User: The target is a bacterial addiction module toxin of the HicA family: MPTPREHERFCRRDGWERVRGKGKHHKYYRKVMPDGSVKETQISHGNKEYSPGMWRMILKKQLQVTEDYFNKIK

The starting antibody Fv, numbered sequentially along each chain, is: VH: QVQLVQSGAEVKKPGASVKVSCKASGYTFTSYAMHWVRQAPGQGLEWMGRIVIERNIIKYAPRLQDRVTMTRDTSTSTVYMELSSLRSEDTAVYYCARVDDYGGLAYWGQGTTVTVSS VL: DVVMTQSPLSLPVTLGQPASISCKSSQSLLSSEGNTKLHWFQQRPGQSPRRLIYKVSNRDSGVPDRFSGSGSGTDFTLKISRVEAEDVGVYYCMQSLQLPSTFGQGTRLEIK

In silico complex, binder last:
């Protein structure tokens, strides 16, 4: 399972933008798609690997990418 | 519930301009882009452009870019589309449509009929 | 621009029989992220368009399961397993991979 550091590195490499001033306890990244839809993902604090359930939700709902795509970019 | 309510029908002469409004409710207005799509009588759908509300980033269809202007008013949650130098072939139903998280046009206004006649 | 080509443009169907609509794109609609940005819309007579299916095969809420979408790359199909009277209207495919967003010409479904 990926770590928050790997999650954030994916966002930087995949062209996501850091959202400043939103939530003092979490880092947020967003990506504006060509049709103007916006994906947003929240980076957890700490260094522990995400749980399988949490990671599935991040992949499917937030990042909206395949696991293979994530692993290629991370 | 997401609702997109458009302004009423318009009748215009060639050479005039028309400004159609689309008032959004039921969601955070700045969180989603708005598209405009038109449909001439008996014809298919033609994409006119898209506005990213939060950053005011606009893309127009190349065929219309010299005549179309899209704006928004965040205080009233309203998007506008203005088409200038109207011609008879601009007679159409004009729709606003909102994207969702998956892409595509998930929510549509009721349409505004614009008739251009001499 | 991505050209979307539908066939047939006119589709008379007997009630209770299946219908199939083809949509072909001039280039692949698969994004680098693994999403195919192809969507289907229904426009009933006198109504606004309604999204039926997003990203090839995902039905929107409230869309009957007799509607299904399939395909990949450049070739896509919308199927209606058993046509009902309420299905009369015009069906459009649309790509959202890149701007300008583009629609197919439409397929008019009629009961014969």
């Amino acid at each position: 399972m990926p770590t928050p550091r790997e999650h954030e590195r994916f966002c930087r490499r995949d062209g996501w933008e850091r959202v400043r001033g939103k939530g003092k306890h979490h880092k947020y990244y967003r990506k504006v798609m060509p049709d103007g839809s916006v994906k947003e993902t929240q980076i957890s604090h700490g260094n522990k690997e995400y749980s399988p359930g949490m990671w599935r939700m991040i992949l499917k709902k937030q990042l909206q990418v395949t696991e293979d795509y994530f692993n290629k970019i991370k | 519930q997401v609702q997109l309510v458009q302004s009423g029908a318009e009748v215009k002469k060639p050479g005039a301009s028309v400004k159609v409004s689309c008032k959004a409710s039921g969601y955070t207005f700045t969180s989603y882009a708005m598209h405009w799509v038109r449909q001439a009588p008996g014809q298919g759908l033609e994409w006119m452009g898209r506005i990213v509300i939060e950053r005011n980033i606009i893309k127009y269809a190349p065929r219309l870019q010299d005549r179309v202007t899209m704006t928004r008013d965040t205080s009233t949650s309203t998007v506008y589309m203005e088409l200038s130098s109207l011609r008879s072939e601009d007679t159409a139903v004009y729709y606003c449509a909102r994207v969702d998280d998956y892409g595509g046009l998930a929510y549509w206004g009721q349409g505004t009929t614009v008739t251009v006649s001499s | 621009d991505v050209v979307m080509t539908q066939s047939p443009l006119s589709l008379p169907v007997t009630l209770g029989q299946p219908a199939s609509i083809s949509c072909k794109s001039s280039q692949s609609l698969l994004s680098s992220e693994g999403n195919t940005k192809l969507h289907w819309f229904q426009q009933r007579p006198g109504q606004s368009p309604r999204r039926l299916i997003y990203k090839v095969s995902n039905r929107d809420s409230g869309v009957p399961d007799r509607f299904s979408g399939s395909g990949s790359g450049t070739d896509f199909t919308l199927k209606i397993s058993r046509v009902e009277a309420e299905d009369v209207g015009v069906y459009y495919c649309m790509q959202s991979l890149q701007l300008p967003s583009t629609f197919g010409q439409g397929t008019r479904l009629e009961i014969k």

Expert: All structures and binding outcomes here are computed predictions, not measurements.

User: What does heavy Arg50Lys + heavy Val52Ile + light Asn35Asp do?

Expert: Predicted binding is about the same, so the starting design remains the current lead. Heavy Lys50 keeps the hydrogen bond to the backbone of target Pro34, and the larger heavy Ile52 rests against target Gly36. However, heavy 50 and light Ser96 stop packing against target Asp35, and light 35 loses its hydrogen bond to target Gln64. Gains and losses may cancel.

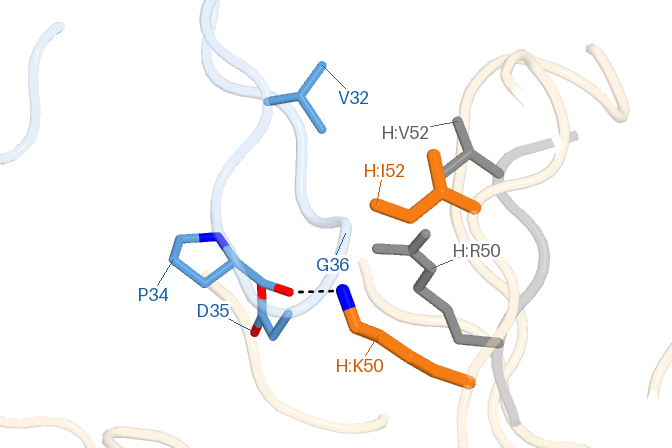
Heavy Arg50Lys + heavy Val52Ile, old side chains gray and new ones orange, with target Val32, Pro34, Asp35 and Gly36 in blue. Each close-up shows one of several predicted models, with close polar atoms joined by dashes; only those that persist from model to model count as bonds in the text.

User: And heavy Ala33Leu + heavy Asp100Ser?

Expert: This candidate is expected to be a weaker binder. Heavy Ala33 sits against target Gly36, while heavy Asp100 only grazes target Ser37. Leucine may be too bulky there, but no reliable structure emerges, and neither edit is isolated.

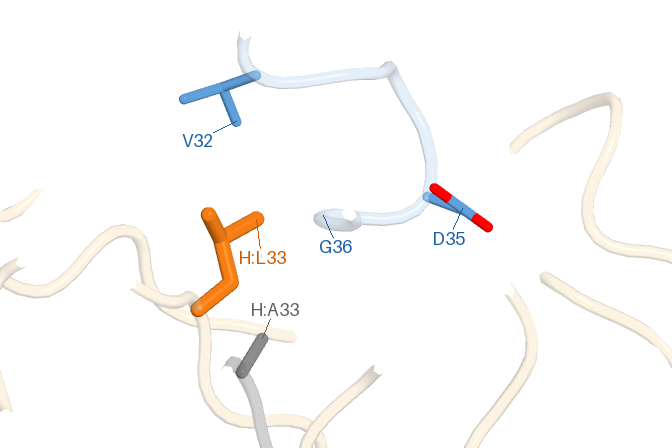
Heavy Ala33Leu with target Val32, Asp35 and Gly36.

User: What about heavy Glu54Gln + heavy Tyr102Trp?

Expert: Computed binding holds level, and neither edit is kept. Neutral heavy Gln54 trades a salt bridge with target Arg30 for a hydrogen bond. The broader ring of heavy Trp102 covers target Lys61 as well as Gln64, and heavy Val52 meets target Val32, perhaps compensating.

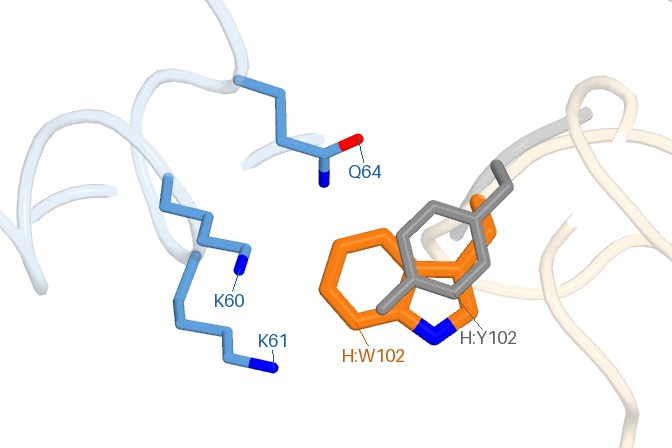
Heavy Tyr102Trp with target Lys60, Lys61 and Gln64.

User: How does heavy Arg50Lys + heavy Arg55Tyr fare?

Expert: The pair is predicted to weaken binding, and its placement on the target is uncertain. Tyrosine cannot reproduce the salt bridge from heavy Arg55 to target Glu17. Since heavy Lys50 is tolerated in the first candidate, suspicion falls on the tyrosine or the combination.

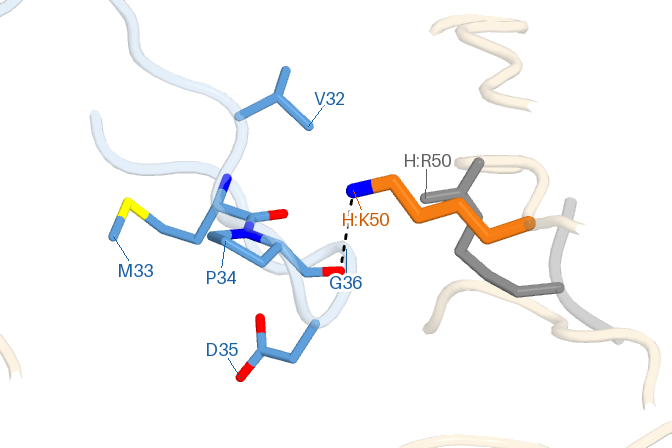
Heavy Arg50Lys with target Pro34, Asp35 and Gly36.

User: What happens with light Ser32Pro?

Expert: Predicted binding hardly moves, so the current lead stands. Either residue in this CDR-L1 position only brushes target Tyr69. Neighboring light Glu33 loses its salt bridge to target Lys39, suggesting that pairing is dispensable.

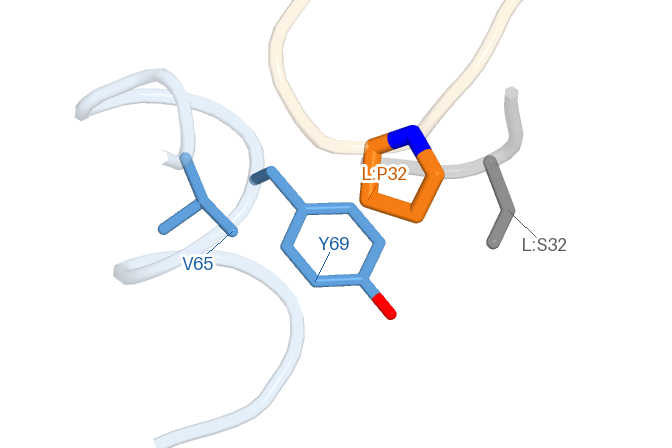
Light Ser32Pro with target Val65 and Tyr69.

User: And heavy Gly103Asn?

Expert: It is predicted to destabilize the complex. This CDR-H3 glycine lies just within reach of target Asp35 and Ser37. Asparagine may crowd them or disfavor a backbone shape that glycine allows, though there is no dependable structure to check.

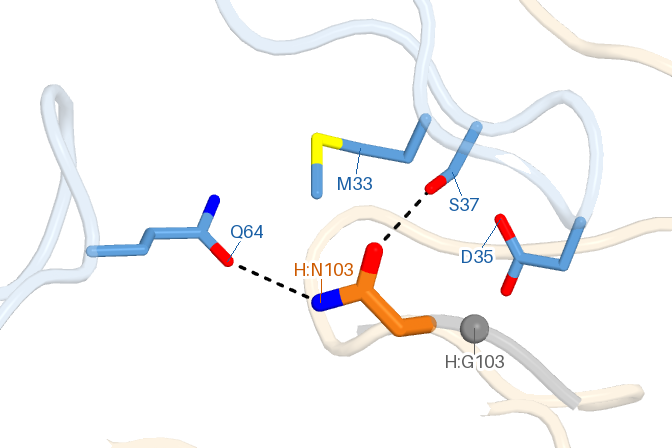
Heavy Gly103Asn with target Met33, Asp35, Ser37 and Gln64.

User: What about heavy Asp101Arg + light Tyr54Trp?

Expert: Computed binding goes up, making this the current lead. The contacts do not explain why. Heavy 101 reverses charge but keeps its backbone hydrogen bond to target Gln64, while light 54, in the framework, makes no lasting target contact with either ring. Both edits carry forward, with neither individually credited.

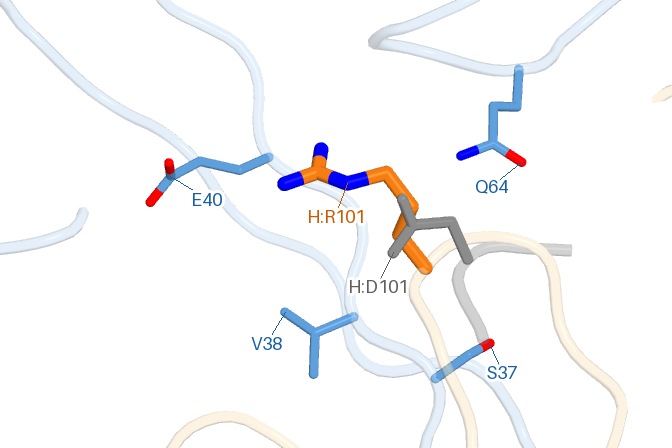
Heavy Asp101Arg with target Ser37, Val38, Glu40 and Gln64.

User: What comes of heavy Ser31Val + heavy Val52Phe + light Glu33Val?

Expert: Predicted binding is comparable, and the edits are dropped. Heavy Val31 and Tyr32 gain packing against target Val38, and heavy Phe52 against target Val32 and Gly36. Heavy Ala33 gains a backbone hydrogen bond to target Gly36, while heavy Gly104 loses one to target Asp35. Light Val33 keeps its packing and its backbone bond with target Thr66 but gives up salt bridges to target Lys31 and Lys39. Added nonpolar contact may offset the lost charge pairing.

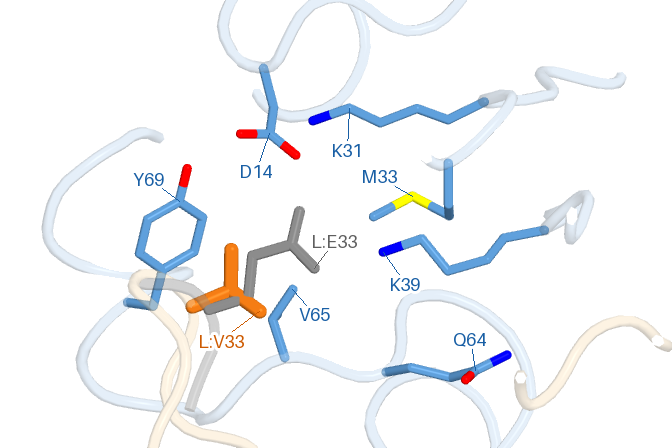
Light Glu33Val with target Lys31, Lys39, Val65 and Tyr69.

User: And heavy Arg101Gly?

Expert: Computed binding is essentially unchanged, so arginine stays. Glycine makes the same backbone hydrogen bond to target Gln64. The earlier gain may therefore reflect removing the aspartate or adding light Trp54, rather than the arginine side chain.

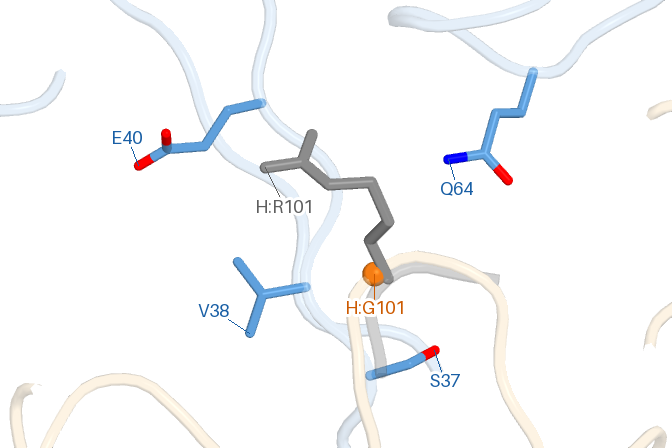
Heavy Arg101Gly with target Ser37, Val38, Glu40 and Gln64.

User: How about heavy Tyr102Asn + light Gln98Tyr?

Expert: This candidate is expected to bind about as well and is not adopted. The smaller heavy Asn102 loses the ring's contact with target Gln64, and light 98 has no steady partner either way. Heavy Arg50 and Gly104 lose contacts with target Asp35, but heavy Arg101 gains a salt bridge to target Glu40, possibly balancing them.

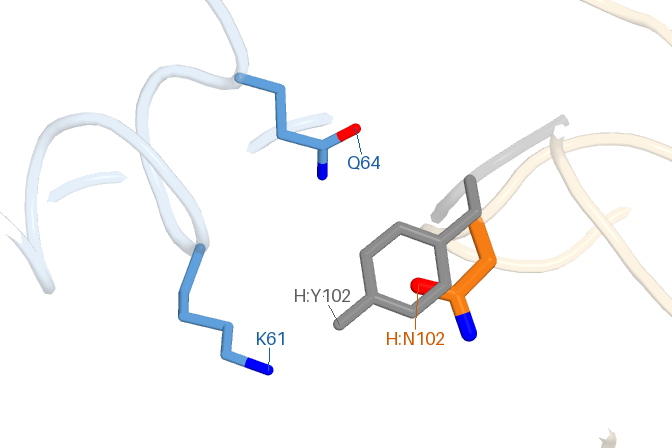
Heavy Tyr102Asn with target Lys61 and Gln64.

User: What does light Ser32Lys do?

Expert: It is predicted to strengthen binding and joins the current lead. Lysine lies against target Tyr69, which serine and proline only skim, so its long hydrocarbon stem plausibly supplies the reach. Light Glu33 also loses both an unfavorable approach to the like-charged target Asp14 and its salt bridge to target Lys39.

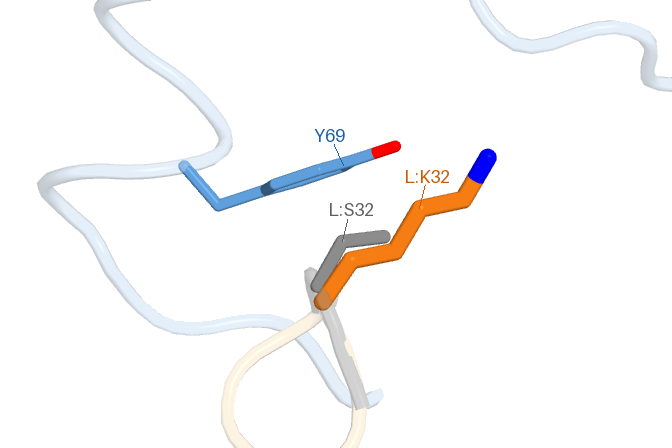
Light Ser32Lys with target Tyr69.

User: And light Ser96Lys?

Expert: Computed binding goes down. Both residues in this CDR-L3 position contact target Asp35, and heavy Ala33 even gains a backbone hydrogen bond to target Gly36, so the contacts leave the decline unexplained.

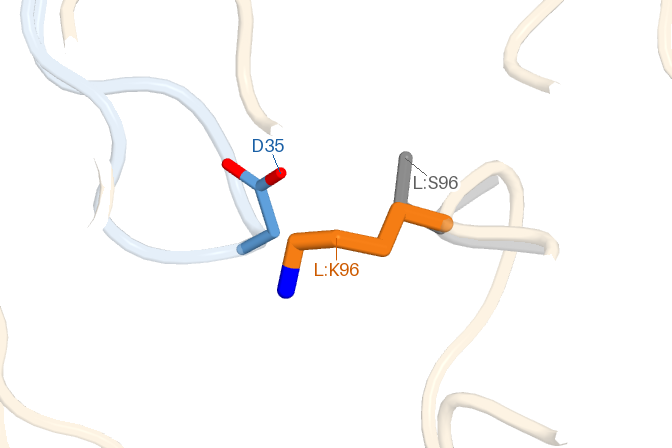
Light Ser96Lys with target Asp35.

User: What about light Gln98Lys?

Expert: Predicted binding stays level, and glutamine is retained. Neither side chain consistently reaches the target, which probably leaves the added charge with little to do.

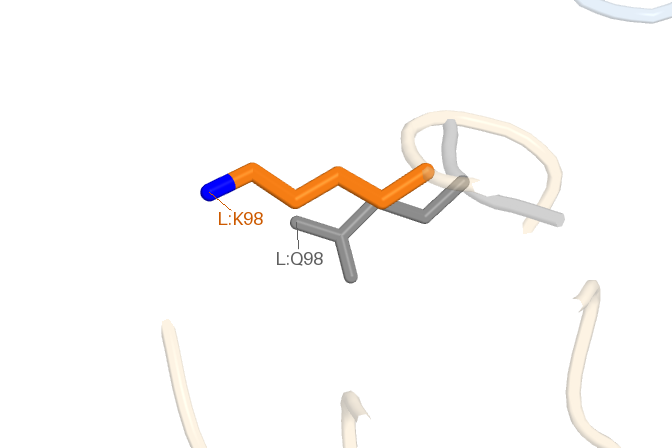
Light Gln98Lys, with no target residue near enough to draw.

User: How does heavy Ser31Leu + heavy Arg55Lys + light Asn35Asp fare?

Expert: Predicted binding is stronger, and this becomes the current lead. Heavy Leu31 only grazes target Arg30 and Val38, heavy 55 loses its salt bridge to target Glu17, and light 35 loses its hydrogen bond to the backbone of target Gln64. The benefit may be indirect: heavy Tyr32 now packs against target Val38, while target Gly36 gains a backbone hydrogen bond with heavy Ala33 and contact with heavy Val99. No single edit can take the credit.

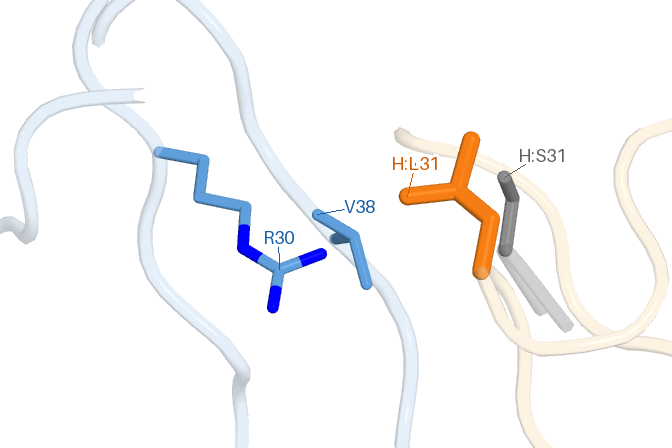
Heavy Ser31Leu with target Arg30 and Val38.

User: What does light Ser96Lys do in this background?

Expert: It is predicted to weaken binding again. Lysine now forms a salt bridge with target Asp35, which serine only brushes, but heavy Val99 loses its packing against target Gly36. Accommodating a long, charged side chain here may cost more than the pairing returns.

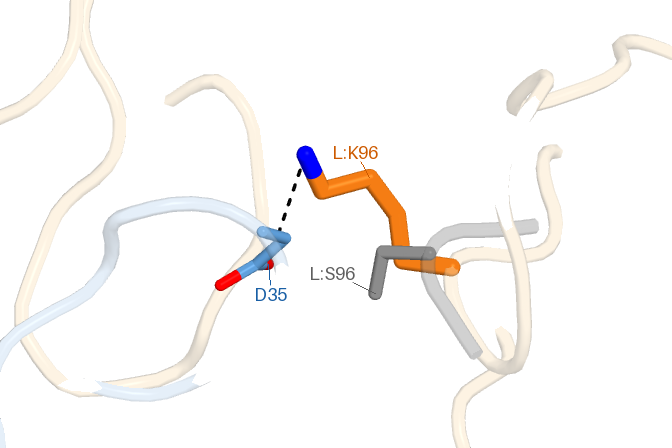
Light Ser96Lys with target Asp35.

User: Which design is best overall?

Expert: It is the current lead, carrying heavy Ser31Leu + Arg55Lys + Asp101Arg and light Ser32Lys + Asn35Asp + Tyr54Trp. Its predicted binding is far stronger than the starting design's, with moderate confidence in the modelled interface.

Its sequence is: VH: QVQLVQSGAEVKKPGASVKVSCKASGYTFTLYAMHWVRQAPGQGLEWMGRIVIEKNIIKYAPRLQDRVTMTRDTSTSTVYMELSSLRSEDTAVYYCARVDRYGGLAYWGQGTTVTVSS VL: DVVMTQSPLSLPVTLGQPASISCKSSQSLLSKEGDTKLHWFQQRPGQSPRRLIWKVSNRDSGVPDRFSGSGSGTDFTLKISRVEAEDVGVYYCMQSLQLPSTFGQGTRLEIK

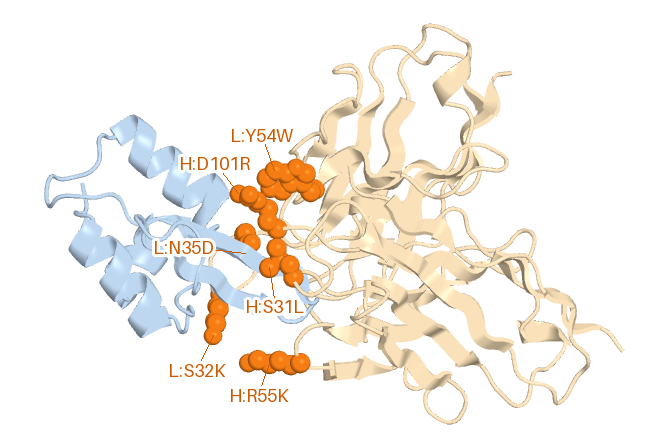
The whole final complex, target pale blue and binder pale orange, with side chains that differ from the start as orange spheres.

User: What does this target want from a binder?

Expert: The predictions favor a close fit around target Pro34 to Val38. Heavy His35 and Arg50 offer hydrogen bonds to its backbone, while aromatic heavy Tyr32 and compact heavy Ala33 and Val99 supply packing. Nearby, heavy Glu54 pairs with target Arg30.

A second patch spans target Gln64 to Tyr69. Heavy 101 and light 33 hydrogen-bond there through their backbones and tolerate other side chains, heavy Tyr102 adds apparently replaceable packing, and light 32 favors lysine, long enough to reach target Tyr69.

The predictions argue against extra bulk around target Asp35: keep glycine at heavy 103, serine at light 96 and, less certainly, alanine at heavy 33. Tyrosine at heavy 55 is also suspect. Overall, they favor snug packing and backbone hydrogen bonds over added salt bridges.